User: How can a small helical protein grip a site where hydrophobic side chains, exposed backbone and charges of both signs lie close together? The target is a DUF2188 domain-containing protein from Pseudomonadota, and all mutations are in a 77-residue minibinder.

Target sequence: MPTEQIGQYEIEYSGVQLADGKEWTAHVAIFGPSHNPMHRNSIFPEQRISVEHTYPSQQEAEAEGRRFAMEKVEEHGR

Starting binder: SIPQEIENYKRAFAANMRSQKKRKPGMSAKKMRKLVWAAAAENVPHFKAWMRQQHPHHQQPIPLSADEAAYFALARL

This is the structural model for those sequences.
Amino acid sequence: MPTEQIGQYEIEYSGVQLADGKEWTAHVAIFGPSHNPMHRNSIFPEQRISVEHTYPSQQEAEAEGRRFAMEKVEEHGR
Amino acid sequence: SIPQEIENYKRAFAANMRSQKKRKPGMSAKKMRKLVWAAAAENVPHFKAWMRQQHPHHQQPIPLSADEAAYFALARL
């Protein structure tokens, strides 16, 4: 599962394949700054995003997940 | 705590729905409401399964319904 550290935020983004073996859904989780390295500060619990869409590949689902997560981090960090 | 995690989830889901609305500004309010109901029906079961993994000793049902998440998000569009 792809993850990135963006400043003090950590984003996780994934593609999940549907049972048809052809379509993928985009999923995101975001963790914010935390004073306790053993406790993650979940600011956006894992969920499917772009729920009207499926993607033809894992890479495309991951790309949308990343784009969404980056947007949310920027909005939270303002 | 489980109540705070549920509250955090409801707020994140509402934010997810506002992002969907922002990406499609020409969508009717009626269509947007239908999207919120469908999205909650999809996402809330996954959240509850995730919560059971995070709290393996918690035997009580996770007290969140898709309807509650949908109503919460609709109020904040």
């Amino acid at each position: 599962m792809p993850t990135e550290q963006i400043g003090q935020y950590e984003i996780e983004y994934s593609g999940v394949q549907l049972a048809d073996g052809k379509e993928w859904t985009a999923h995101v989780a975001i963790f914010g700054p935390s004073h306790n390295p053993m406790h993650r500060n979940s600011i956006f619990p894992e969920q499917r995003i772009s729920v009207e869409h499926t993607y033809p590949s894992q890479q495309e689902a991951e790309a949308e997940g990343r784009r969404f997560a980056m947007e949310k981090v920027e909005e939270h960090g303002r | 705590s489980i109540p705070q995690e549920i509250e955090n989830y409801k707020r994140a889901f509402a934010a997810n729905m506002r992002s969907q609305k922002k990406r499609k500004p020409g969508m009717s309010a009626k269509k947007m409401r239908k999207l919120v109901w469908a999205a909650a029906a999809e996402n809330v079961p996954h959240f509850k399964a995730w919560m059971r993994q995070q709290h393996p000793h918690h035997q009580q049902p996770i007290p969140l319904s898709a309807d509650e998440a949908a109503y919460f998000a609709l109020a904040r569009l």

Expert: It has to cover hydrophobic surface while giving partners to the polar groups it takes out of water. All structures and outcomes here are computed, with no experimental confirmation. Each variant is built on and compared with the reference, the best design so far, initially the starting binder.

User: Binder Asn43, on helix 2, rests against target Gln47 and Arg48 and hydrogen-bonds to the latter's backbone. Is the asparagine 43 to glycine variant worth pursuing?

Expert: No, it is predicted to bind worse. No reliable pose emerges. Glycine removes the hydrogen-bonding amide and may also loosen the helix.

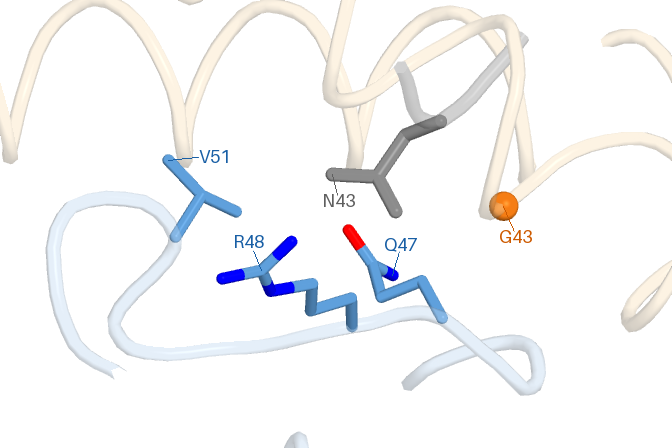
Asparagine 43 to glycine beside target Gln47, Arg48 and Val51, with the old side chain gray, the new orange and target residues blue. The close-ups each come from a single predicted structure, whose polar contacts are dashed; some don't hold up in repeat predictions, and the text doesn't count them.

User: Binder Asn16, on helix 1, touches target Phe44, Gln47, Ile49 and Phe68, hydrogen-bonding to Gln47 and the Arg48 backbone. Is asparagine 16 to glutamine an upgrade or a downgrade?

Expert: A large predicted downgrade. The binder's placement becomes uncertain. One extra methylene probably pushes the amide past its partners in a tight space.

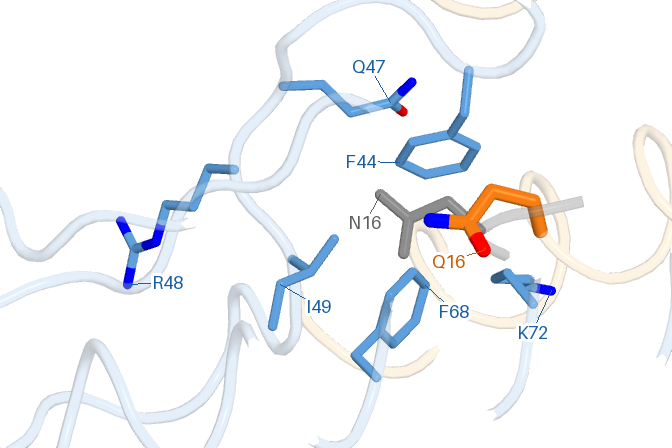
Asparagine 16 to glutamine among target Phe44, Gln47, Arg48, Ile49 and Phe68.

User: Binder Gln20 touches target Ser50, and binder Leu35 covers target Val51 and Glu52. After glutamine 20 to asparagine and leucine 35 to lysine, does binding go down?

Expert: Yes, predicted binding falls sharply, with no dependable pose. Shortening the amide or putting charge against a valine could each hurt, and their effects cannot be separated.

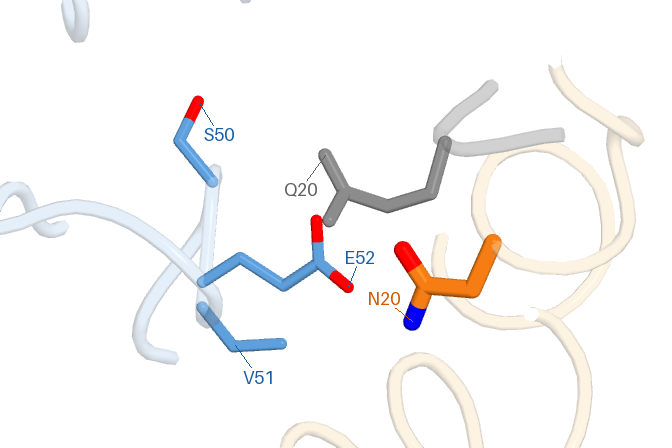
Glutamine 20 to asparagine, overlaid on the reference pose, near target Ser50, Val51 and Glu52.

User: Binder His46, on helix 2, has no consistent target contact. Does histidine 46 to arginine leave affinity intact?

Expert: Predicted affinity actually rises greatly, and this becomes the reference. The arginine hydrogen-bonds to target His27 and forms a salt bridge with target Glu46. Its length and positive charge likely engage partners that histidine misses.

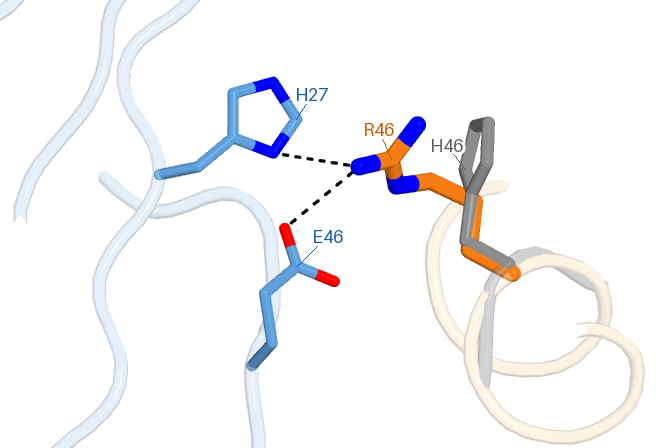
Histidine 46 to arginine beside target His27 and Glu46.

User: One turn along, binder Trp50 also lacks a steady partner. What consequence does tryptophan 50 to arginine have for binding?

Expert: Modelled binding becomes stronger, and the mutation is kept. The arginine lies against target Glu46, pairing with its charge and hydrogen-bonding to its backbone. That acidic spot seems able to use a second cation.

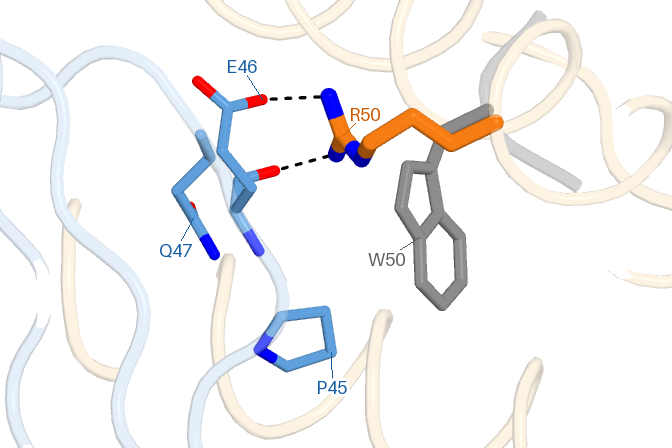
Tryptophan 50 to arginine near target Pro45, Glu46 and Gln47.

User: Binder Ala39 touches target Val51, while binder Asn43 holds the target's Arg48 backbone. Is alanine 39 to leucine with asparagine 43 to glycine worth pursuing?

Expert: No, predicted binding is far worse. Leucine still meets target Val51, but glycine has no steady contact and the pose shifts. Despite new contacts elsewhere, binder Asn16 loses its packing against target Phe44, Gln47 and Ile49. Glycine already hurts alone, and leucine's bulk may add to the disruption.

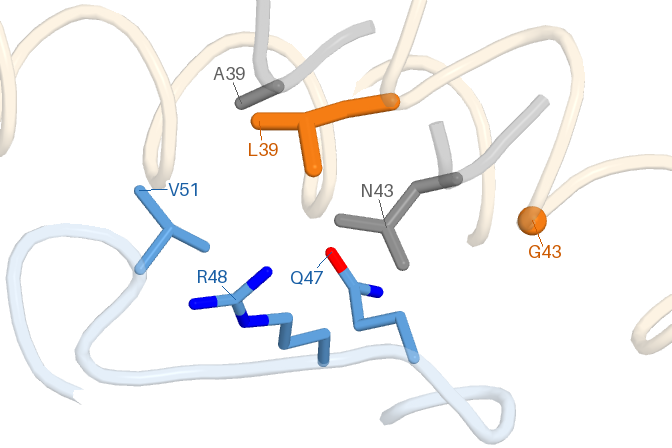
Alanine 39 to leucine and asparagine 43 to glycine beside target Gln47, Arg48 and Val51.

User: Binder Gln20 lies against target Ser50, and binder Ala38 has no regular partner. Is glutamine 20 to valine with alanine 38 to lysine an upgrade or a downgrade?

Expert: A steep downgrade in the prediction. Without a trustworthy pose, the contacts cannot explain it or single out either mutation.

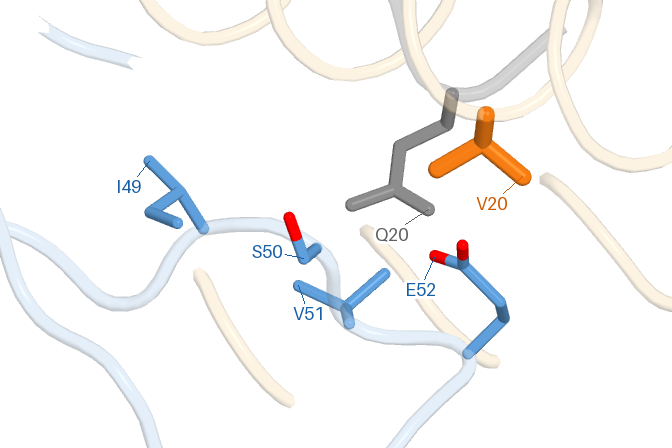
Glutamine 20 to valine near target Ile49, Ser50, Val51 and Glu52.

User: Binder Lys22 grazes target Glu71 and Glu75, and binder Arg46 engages target His27 and Glu46. After lysine 22 to tyrosine and arginine 46 to tyrosine, does binding go down?

Expert: Yes, computed binding drops greatly, and the pose is unresolved. Losing the arginine's salt bridge is a plausible cause, though replacing the lysine may contribute.

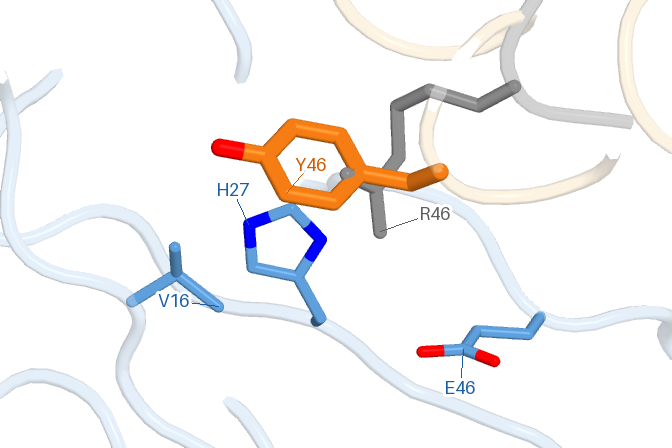
Arginine 46 to tyrosine beside target Val16, His27 and Glu46.

User: Binder Tyr9, on helix 1, sits against target Pro45. Does tyrosine 9 to phenylalanine leave affinity intact?

Expert: Predicted affinity increases, making this the reference. The ring keeps target Pro45 and adds Gln47, while binder Lys24 gains a salt bridge with target Glu52. Without a hydroxyl that needs water or a partner, the ring may settle more easily.

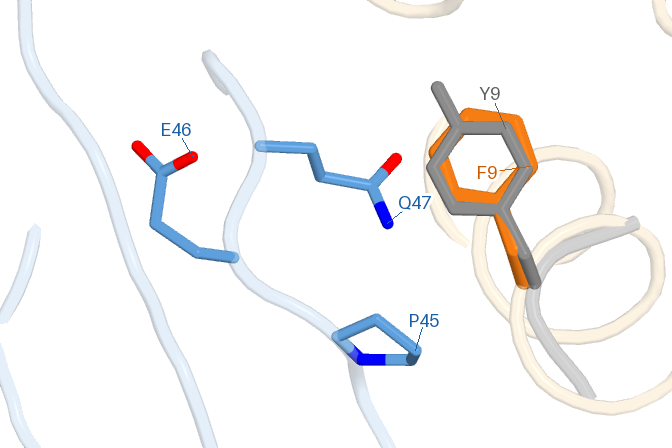
Tyrosine 9 to phenylalanine near target Pro45, Glu46 and Gln47.

User: Binder Asn43 touches target Gln47 and Arg48 and bonds to the backbone there. What does asparagine 43 to glutamine do to binding?

Expert: Modelled binding weakens. Glutamine keeps the packing but loses the hydrogen bond, and binder Glu42 loses its salt bridge with target Arg48. Since glycine also hurts, this position appears to need an amide at just the right reach.

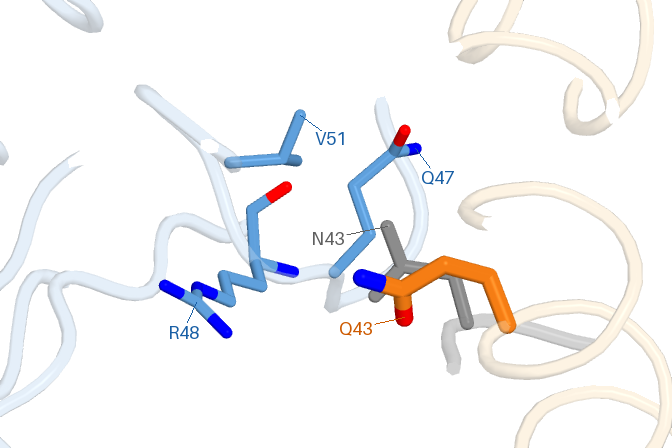
Asparagine 43 to glutamine beside target Gln47, Arg48 and Val51.

User: Binder Asn16 bonds to target Gln47 and the Arg48 backbone, and binder Glu42 pairs with that arginine's charge. Is asparagine 16 to histidine with glutamate 42 to glutamine worth pursuing?

Expert: No, it is expected to bind far worse, and no clear pose forms. Histidine may crowd the asparagine's niche while glutamine gives up the salt bridge, but neither effect is isolated.

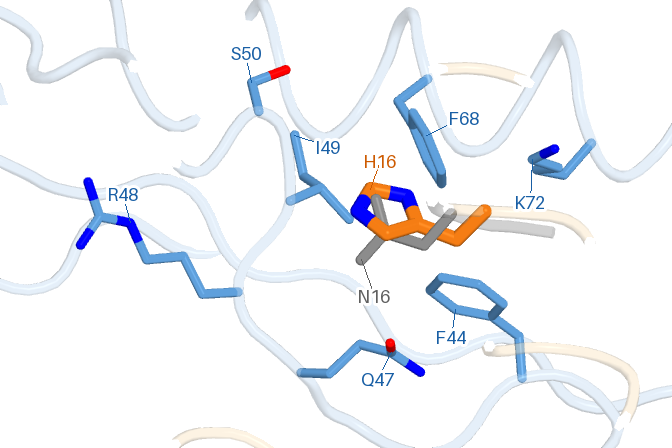
Asparagine 16 to histidine among target Phe44, Gln47, Arg48, Ile49 and Phe68.

User: Binder Arg23 forms a salt bridge with target Glu64 but also touches positively charged target Arg67. Is arginine 23 to glutamine an upgrade or a downgrade?

Expert: Neither; it is a predicted sideways move, so the reference stays. Glutamine only brushes target Ser50, Glu64 and Arg67. Losing an attraction and a repulsion together may roughly cancel.

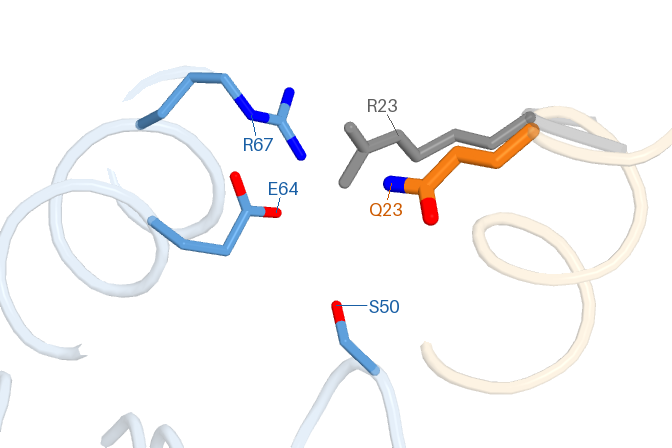
Arginine 23 to glutamine near target Ser50, Glu64 and Arg67.

User: Binder Arg50 lies against target Glu46 in a salt bridge. After arginine 50 to isoleucine, does binding go down?

Expert: Yes, predicted binding declines. Isoleucine still touches the glutamate but cannot pair with its charge. Arginine also outperforms tryptophan, suggesting that charge matters more here than hydrophobic bulk.

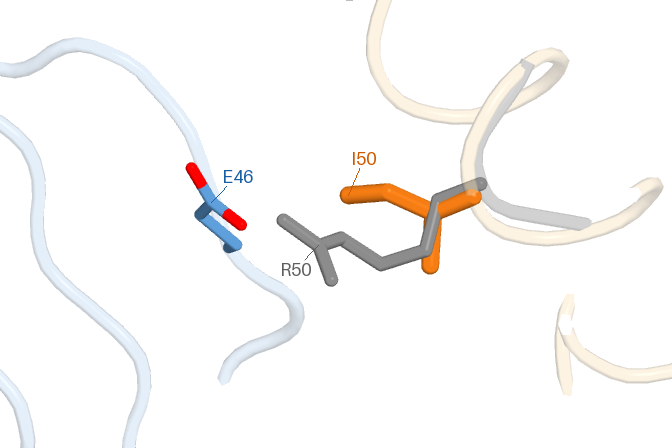
Arginine 50 to isoleucine beside target Glu46.

User: In the current reference, binder Arg46 rests on target His27. Does arginine 46 to aspartate leave affinity intact?

Expert: No, computed affinity drops steeply, leaving no reliable pose. Aspartate is much shorter, and nearby target Glu46 probably repels it.

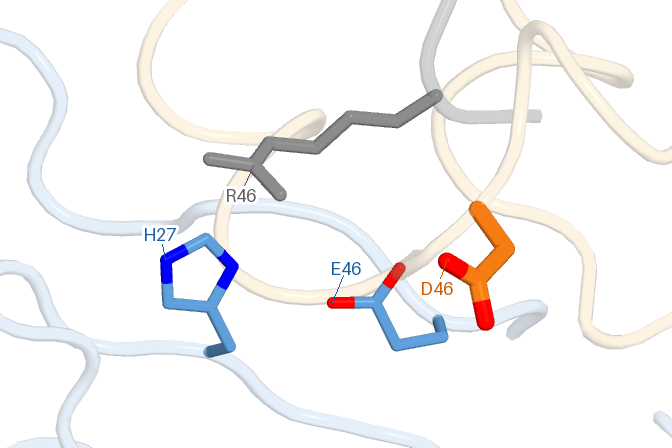
Arginine 46 to aspartate, overlaid on the reference pose, near target His27 and Glu46.

User: Binder Gln20 touches target Ser50 and now hydrogen-bonds to target Glu52, while binder Glu42 pairs with target Arg48. What follows from glutamine 20 to valine with glutamate 42 to alanine?

Expert: Predicted binding becomes weaker. Valine leans on target Glu52, alanine has no lasting contact, and binder Arg23 trades target Glu64 for Ser50. The lost salt bridge to target Arg48 is a plausible cost, though the pair leaves that unproven.

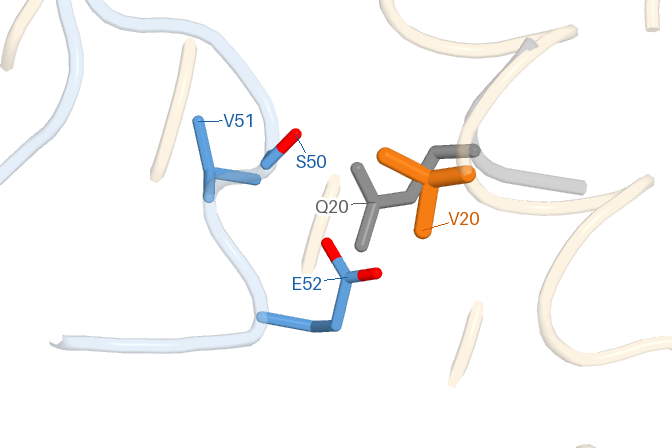
Glutamine 20 to valine beside target Ser50, Val51 and Glu52.

User: Binder Ala12 touches target Phe44, and binder Arg23 sits by target Glu64 and Arg67. Is alanine 12 to serine with arginine 23 to glutamate worth pursuing?

Expert: Not for binding, which is predicted to stay about level, so neither is kept. Serine retains target Phe44 and hydrogen-bonds to target Gln47. The glutamate pairs with target Arg67 but approaches target Glu64 and Glu71, so gains and penalties may balance.

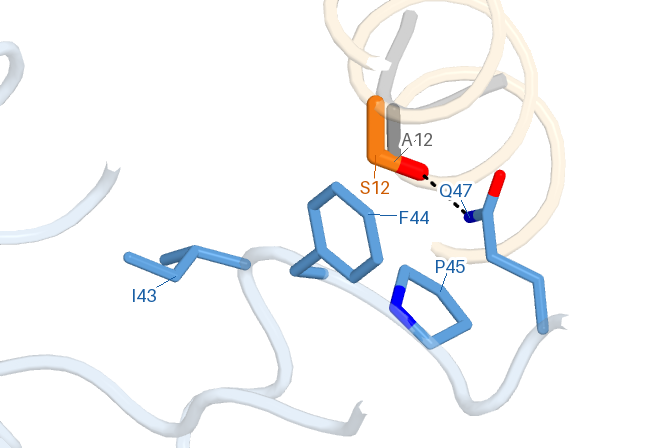
Alanine 12 to serine near target Ile43, Phe44, Pro45 and Gln47.

User: Binder Asn8 touches target Pro45 and bonds to the target's Ser42 backbone, while binder Lys22 skims target Glu71 and Glu75. Is asparagine 8 to phenylalanine with lysine 22 to tyrosine an upgrade or a downgrade?

Expert: A large computed downgrade, with no convincing pose. Phenylalanine cannot make that hydrogen bond, and tyrosine removes a positive charge near two acids. Either could be responsible.

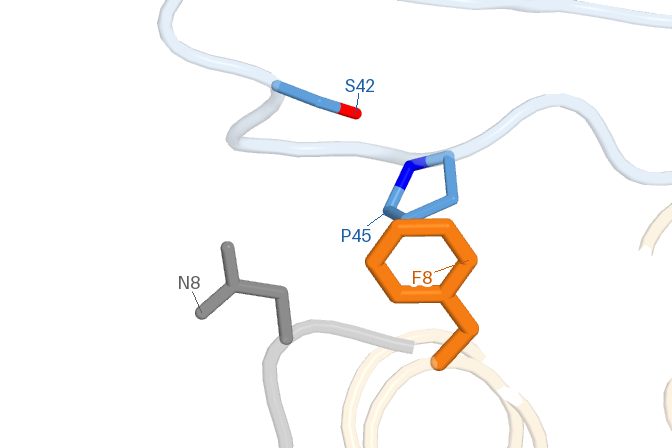
Asparagine 8 to phenylalanine, overlaid on the reference pose, near target Ser42 and Pro45.

User: Binder Ala15 scarcely reaches target Lys72, and binder Gln20 contacts target Ser50 and Glu52. After alanine 15 to serine and glutamine 20 to valine, does binding go down?

Expert: No, predicted binding goes up, and both mutations enter the reference. Serine hydrogen-bonds to target Lys72, and valine rests on target Glu52. Binder Met17 and Arg23 gain contacts with target Val51 and Ser50 respectively, while some packing on target Phe44, Gln47 and Phe68 is lost. The serine's bond may explain the gain, since both other variants with this valine fare worse, but neither mutation appears alone.

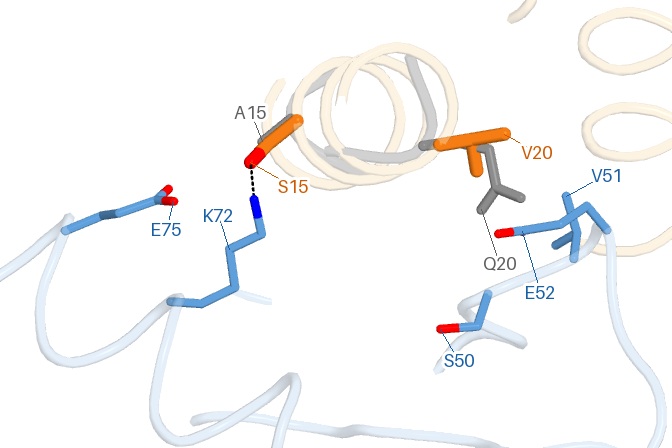
Alanine 15 to serine and glutamine 20 to valine near target Ser50, Val51, Glu52, Lys72 and Glu75.

User: Binder Ala12 still sits against target Phe44. Does alanine 12 to methionine leave affinity intact?

Expert: No, modelled affinity drops. Methionine touches target Phe44 and Pro45, but binder Asn8, Phe9 and Arg50 each lose a packing contact. Its bulk probably displaces them, whereas the small serine seems tolerated in its paired variant.

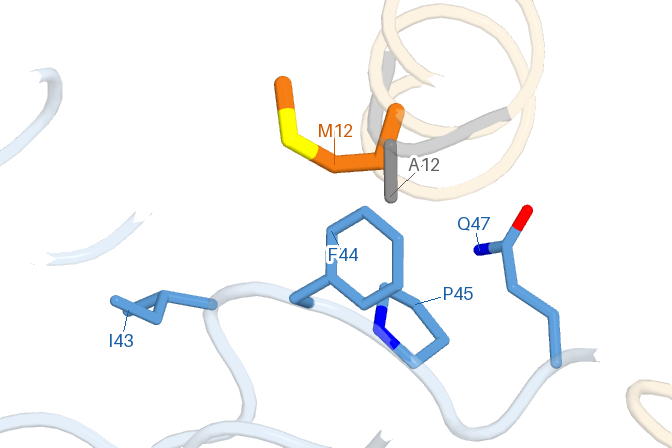
Alanine 12 to methionine beside target Ile43, Phe44, Pro45 and Gln47.

User: Which design is best overall, and what does this target want from a binder?

Expert: The best carries tyrosine 9 to phenylalanine, alanine 15 to serine, glutamine 20 to valine, histidine 46 to arginine and tryptophan 50 to arginine. It is predicted to bind far better than the start, with a confidently modelled interface.

Final binder: SIPQEIENFKRAFASNMRSVKKRKPGMSAKKMRKLVWAAAAENVPRFKARMRQQHPHHQQPIPLSADEAAYFALARL

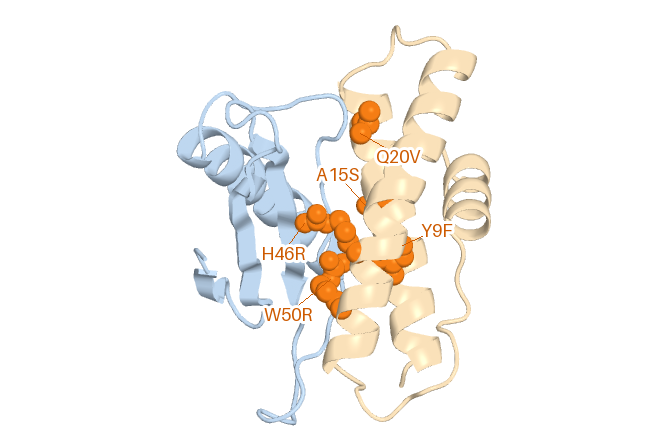
The whole final complex, with the target pale blue, the binder pale orange and side chains that differ from the start as orange spheres.

The predictions favor two helices gripping the target loop from Ser42 to Glu52. Binder Asn16 and Asn43 appear to anchor them, their short amides bonding to the target's Arg48 backbone. Arginines suit binder positions 46 and 50, facing target His27 and Glu46. Phenylalanine suits binder position 9, over target Pro45, and a small side chain suits position 12, against target Phe44.

With support only from paired mutations, the predictions also lean toward binder Ser15 by target Lys72 together with binder Val20, and toward keeping binder Asn8, Lys22, Leu35, Ala39 and Glu42. Binder position 23, amid mixed charges, seems permissive.

They disfavor lengthening either anchoring asparagine and, in the binder, placing glycine at 43, an acid at 46, a hydrophobic side chain at 50 or bulk at 12.